Student: The target is a DUF1059 domain-containing protein: MPTMACIDCGDVVFEADTWQAMLVKMMPHYLEAHHDVIAGDTELPREEWMARFMDAYRAAEEHQSKAV

The starting design is an 89-residue minibinder: PAWRRLFSKPNPSPEDNLEQMEYLMDAGKRIVKLYLRVRRAGMRRLARRLRRRIIRHFREAGGSGKSAFRLVEETLAFAREIERIVRNA

Predicted structure:
Amino acid sequence: MPTMACIDCGDVVFEADTWQAMLVKMMPHYLEAHHDVIAGDTELPREEWMARFMDAYRAAEEHQSKAV
Amino acid sequence: PAWRRLFSKPNPSPEDNLEQMEYLMDAGKRIVKLYLRVRRAGMRRLARRLRRRIIRHFREAGGSGKSAFRLVEETLAFAREIERIVRNA
């Protein structure tokens, strides 16, 4: 099961079978710690965040397959 | 609705994945903004109840092995429930 840390702070680790589940599972952490990201109060373009998330998820997928 | 077709695709393209992500992020954003609005309005007991429900919803949805379709369906329904609670408060 892919495992990745929060791409914004690195403090919390998540584990999920799909990127959709990973995204959904991260929402409680973002509600608690990253209001600015959810509310759109950052200068970071949303498309850039989405790309960073998908890259991290794909790296987590690749790392899982190598950890055997 | 258009999301039903998008999330039903057996082999989503990279472009489909980005569109799915936007949909899920938009749904989550709607829910969190409603919570923040309630908190900002000083409705502390309601805000605390919403916070617990939101955390539970996302942890259970993400941890259950649900399909992408089921995840978005349940999250959109949850957003509508939260909207009703806030509107009637």

How does it sit on the target?

Tutor: Every structure and outcome here is a computed prediction, untested by experiment. The binder's second helix supplies most of the interface, laying Met21, Leu24, Met25 and Val32 along a helical target surface that includes Trp19, Leu23, Leu31 and Met50. The third helix adds Phe58, and the fourth adds Ala68 and Leu71. Binder Asp26 and Arg51 form salt bridges with target Arg46 and Glu32, respectively. This design is our baseline until another improves on it.

Student: Suppose we change binder Arg59 to Tyr. What happens to binding?

Tutor: Predicted binding stays put. Both side chains only graze target Pro28 from the third helix, so there seems little to gain or lose. Arg59 stays.

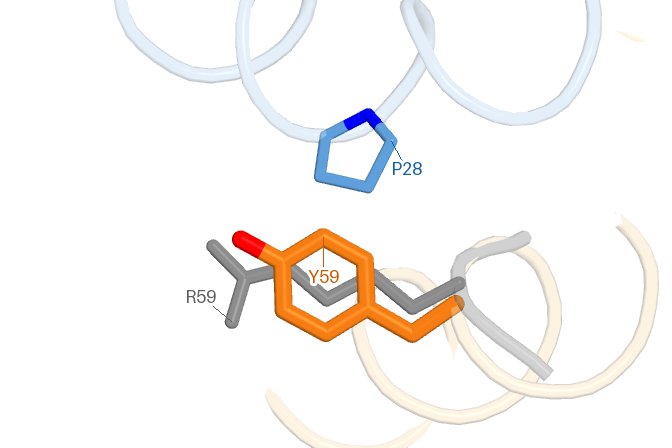
Arg59 to Tyr near target Pro28, with the old side chain gray, the new one orange and target residues blue. Throughout, dashed lines are the polar contacts of just the one model drawn; the text follows the consensus of the predictions, so the two can differ.

Student: Characterise the outcome of Leu24 to Asn.

Tutor: Severely impaired binding is predicted. Leucine, on the second helix, rests against target Gln20 and Leu23. With asparagine the binder has no reliable placement, so its new contacts are unknown. Presumably a polar amide is a poor substitute in this greasy spot, and the baseline keeps leucine.

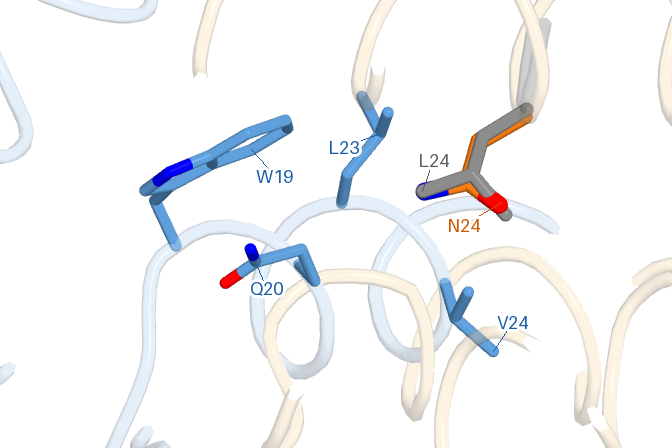
Leu24 to Asn, overlaid on the earlier design's pose, with target Trp19, Gln20, Leu23 and Val24.

Student: Compared with the baseline, does Phe58 to Lys improve binding?

Tutor: No, modelled binding declines sharply, so Phe58 remains. Its ring covers target Val24, Met27 and Pro28. Lysine keeps only the proline contact and lies against target Lys25, while binder Glu22 loses its backbone hydrogen bond to target Arg46. Trading hydrophobic packing for a positive charge beside another probably explains the drop.

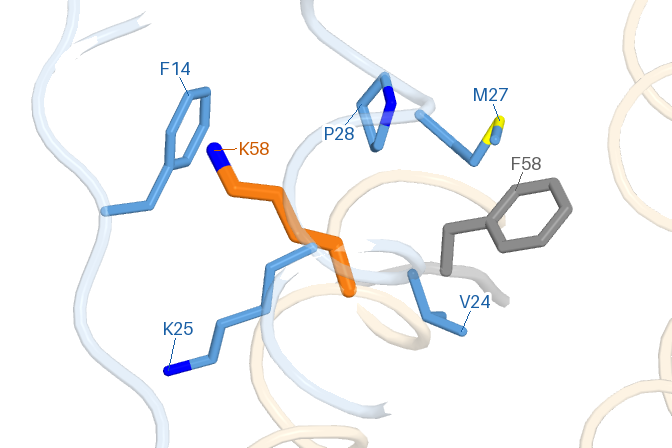
Phe58 to Lys among target Val24, Lys25, Met27 and Pro28.

Student: What's Leu71 to Gln likely to do to binding?

Tutor: It is expected to diminish it. From the fourth helix, leucine touches target Gln20 and Ala21, whereas glutamine holds only Ala21. The branched, nonpolar side chain seems to cover this patch better, and it is retained.

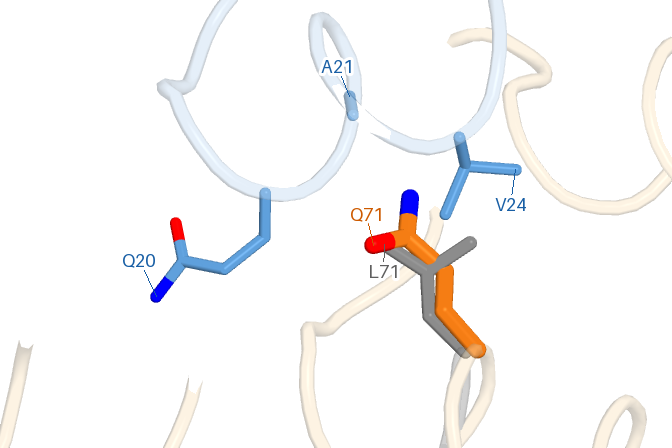
Leu71 to Gln beside target Gln20, Ala21 and Val24.

Student: What happens with Gly62 to Met?

Tutor: Computed binding decreases, and glycine stays. This third-helix position lies just within reach of target Ala21, Val24 and Lys25. Methionine presses against the latter two, but binder Glu22 loses its backbone bond to target Arg46, and binder Met25 leaves target Met50. The added bulk may shift how the binder sits.

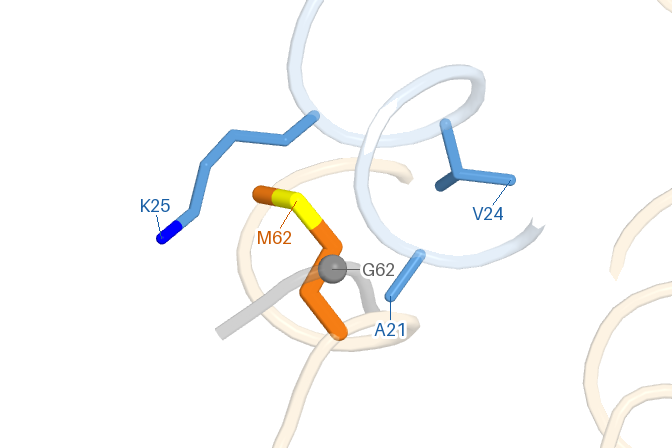
Gly62 to Met facing target Ala21, Val24 and Lys25.

Student: Describe the outcome of binder Gln20 to Met.

Tutor: Essentially unchanged binding is predicted, so the baseline stands. This second-helix glutamine leans on target Trp19 and hydrogen-bonds to the target's own Gln20. Methionine keeps the packing without the bond, suggesting that the bond is dispensable.

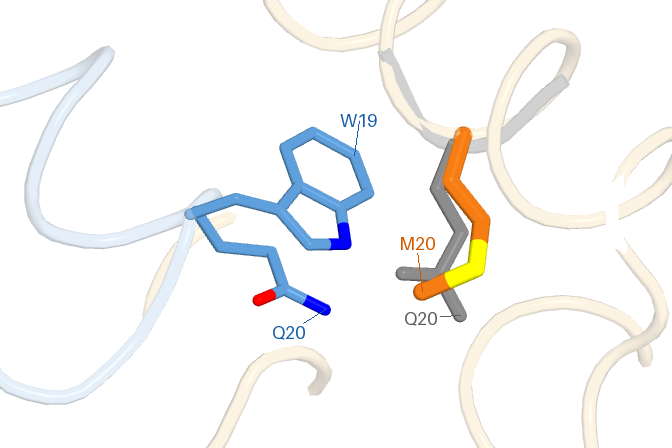
Binder Gln20 to Met beside target Trp19 and Gln20.

Student: Does the Gly62 to Trp design bind better than the baseline?

Tutor: No, predicted binding declines. Tryptophan meets target Ala21 and Lys25, which glycine hardly reaches, but binder Leu18 and Met25 lose target Met50, and the Glu22 backbone bond goes again. Both bulky replacements cost contacts elsewhere, so space here is probably tight. Glycine remains.

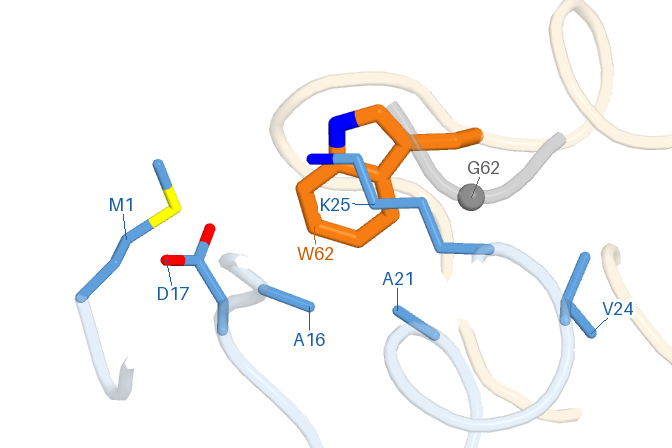
Gly62 to Trp with nearby target residues, including Ala21, Val24 and Lys25.

Student: What's the likely effect of binder Gln20 to Asn?

Tutor: Weaker binding is expected, so glutamine stays. Asparagine still touches target Trp19 and loses the bond to target Gln20. Methionine does the same without penalty, so the contacts don't explain the difference. Perhaps asparagine is too short to pack as well.

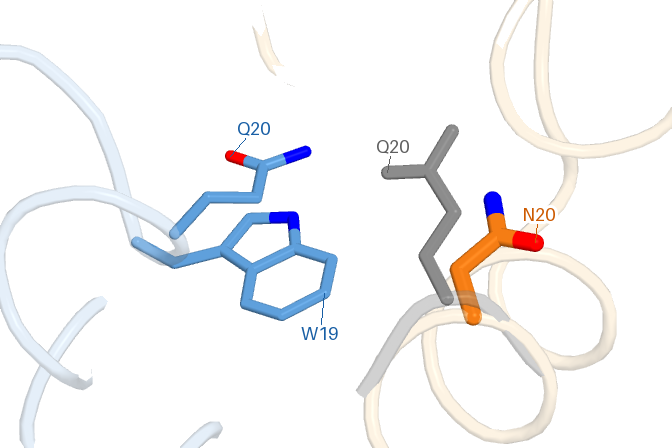
Binder Gln20 to Asn beside target Trp19 and Gln20.

Student: Suppose we change Asn17 to Gln. What happens?

Tutor: Modelled binding increases. Asparagine, on the second helix, rests on target Trp19. Glutamine keeps that contact and adds hydrogen bonds to target Trp19 and Arg58, apparently because one more methylene brings its amide within reach. Gln17 joins the baseline.

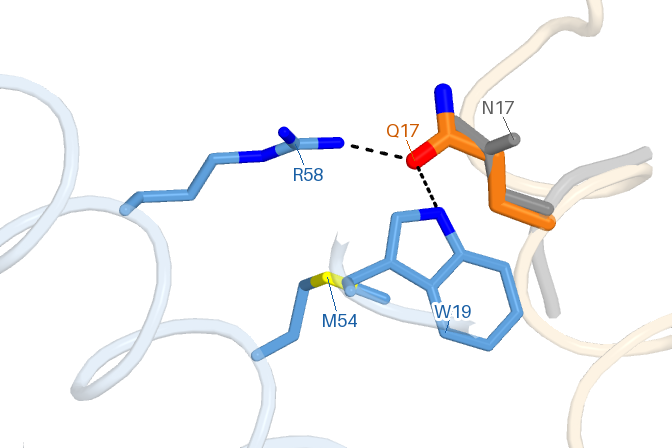
Asn17 to Gln with target Trp19, Met54 and Arg58.

Student: Characterise the outcome of Arg59 to Glu.

Tutor: Computed binding is about the same, and arginine stays. Glutamate likewise only brushes target Pro28. With both a ring and a reversed charge tolerated, this position seems peripheral.

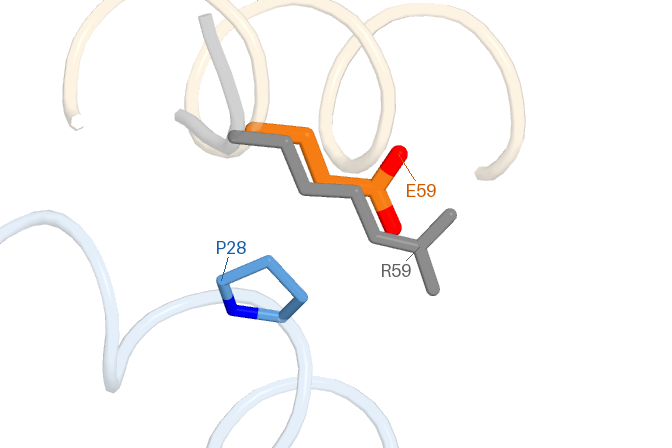
Arg59 to Glu near target Pro28.

Student: Against the baseline, does Ile54 to Tyr improve binding?

Tutor: Yes, predicted binding improves, and Tyr54 is carried forward. Isoleucine, on the third helix, contacts target Leu31. Tyrosine keeps that, packs against target Met27 and hydrogen-bonds to its backbone, a pairing that plausibly suits a ring tipped with a hydroxyl. Binder Met25 also exchanges target Met50 for Leu23 and Ile38.

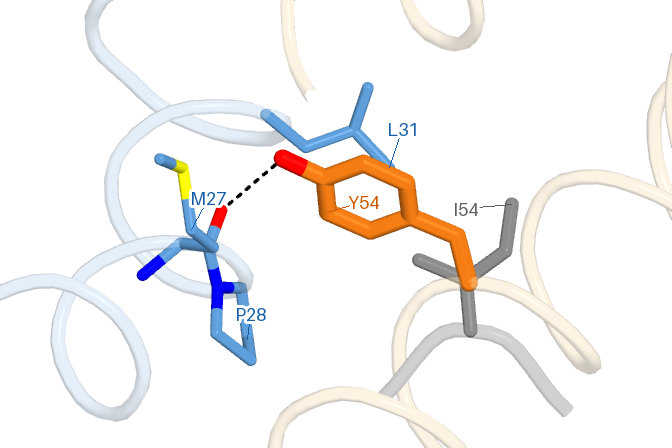
Ile54 to Tyr beside target Met27, Pro28 and Leu31.

Student: What's binder Gln20 to Trp likely to do?

Tutor: It is expected to diminish binding. Tryptophan lies against target Trp19 and Gln20, without glutamine's hydrogen bond. Binder Met21 and Leu24 gain target Leu23 and Val24, respectively, but binder Gln17 loses its bond to target Trp19, and binder Leu24 and Leu71 lose target Gln20 and Ala21. Position 20 seems to suit a flexible side chain about the size of glutamine, which stays.

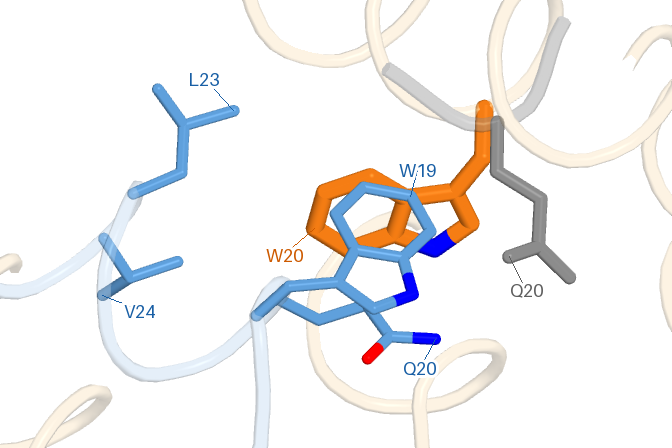
Binder Gln20 to Trp among target Trp19, Gln20, Leu23 and Val24.

Student: What happens to binding with Tyr54 to Asn?

Tutor: It decreases in the prediction. Asparagine retains target Leu31 but loses both the packing and the backbone bond with target Met27. A polar group evidently needs enough reach to help here. The baseline keeps tyrosine.

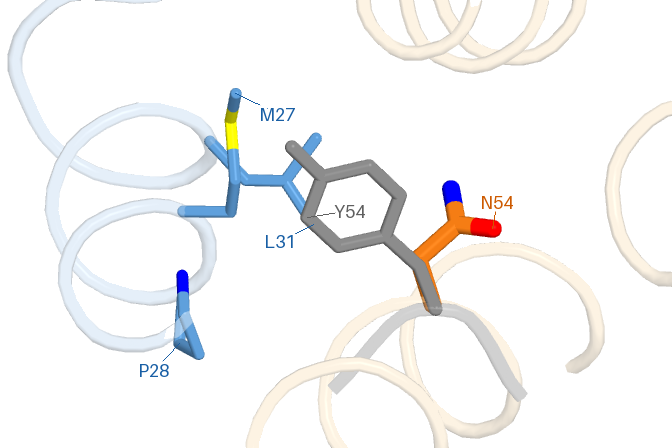
Tyr54 to Asn beside target Met27, Pro28 and Leu31.

Student: Describe the outcome of Leu18 to Ser.

Tutor: Modelled binding is roughly unchanged, so leucine stays. It sits against target Met50 from the second helix, while serine scarcely reaches that residue. Binder Glu22 gains a salt bridge with target Arg46, so either that compensates or the leucine contact matters little.

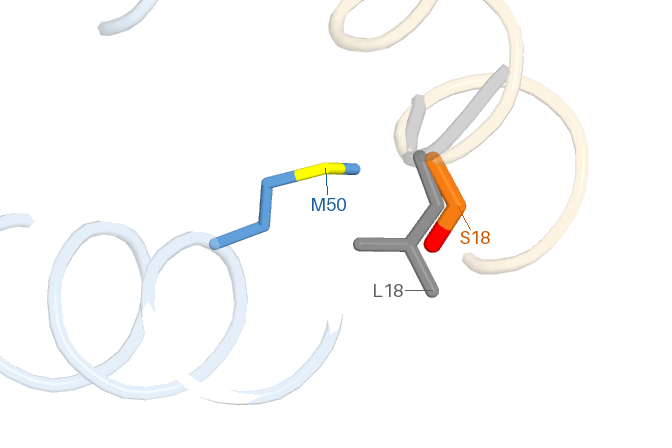
Leu18 to Ser near target Met50.

Student: Does Tyr35 to Ser improve on the baseline?

Tutor: No, computed binding falls steeply. This second-helix tyrosine rests on target Leu31, whereas serine makes no lasting target contact. Binder Tyr54 loses both interactions with target Met27, and binder Ile55 leaves target Pro28, although binder Lys29, Ile31 and Val32 gain contacts. The ring may brace the neighbouring helix against the target, and it is retained.

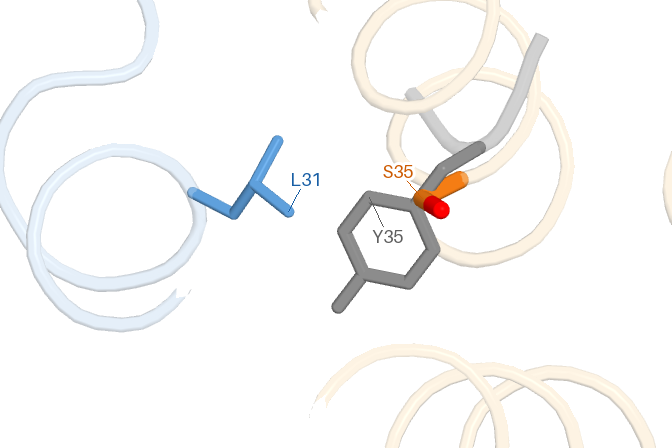
Tyr35 to Ser near target Leu31.

Student: What's Gly28 to Ala likely to do to binding?

Tutor: It is predicted to enhance it, and Ala28 enters the baseline. Glycine just brushes target Ile38. Alanine lightly touches target Met27 too, and binder Lys29 now packs against Ile38. These are small changes in contact, so alanine may also help by steadying the second helix.

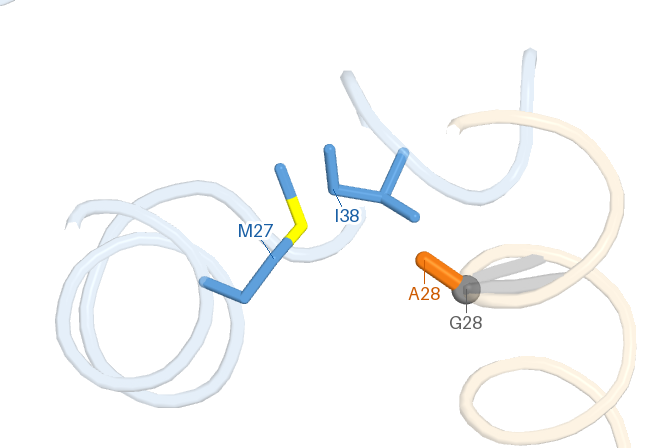
Gly28 to Ala near target Met27 and Ile38.

Student: Which design is best overall?

Tutor: The one combining Asn17 to Gln, Ile54 to Tyr and Gly28 to Ala: PAWRRLFSKPNPSPEDQLEQMEYLMDAAKRIVKLYLRVRRAGMRRLARRLRRRYIRHFREAGGSGKSAFRLVEETLAFAREIERIVRNA

It is predicted to bind far better than the starting design, with a confidently modelled interface.

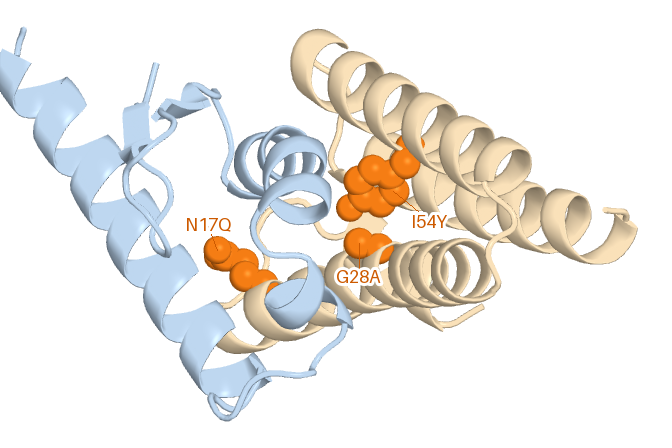
The final complex, with the target pale blue, the binder pale orange and side chains that differ from the start as orange spheres.

Student: So what does this target want from a binder?

Tutor: The predictions favor hydrophobic cover for its helical face, notably target Leu23, Val24, Met27, Pro28 and Leu31. Binder Leu24, Tyr35 and Phe58 appear to carry the interface, with help from Leu71, and the polar replacements tried there all lower predicted binding. Binder Met21, Met25 and Val32, and the Asp26 and Arg51 salt bridges, remain at the interface, though no substitution tests them.

Around that core, the predictions favor side chains that keep their packing while reaching a hydrogen-bond partner: Gln17 for target Trp19 and Arg58, and Tyr54 for the backbone of target Met27. They prefer alanine to glycine at binder position 28, and glutamine or methionine at 20, while 18 and 59 tolerate the changes tried. Avoid bulk at 62, asparagine or tryptophan at 20, and short polar residues in place of the tyrosines at 35 and 54.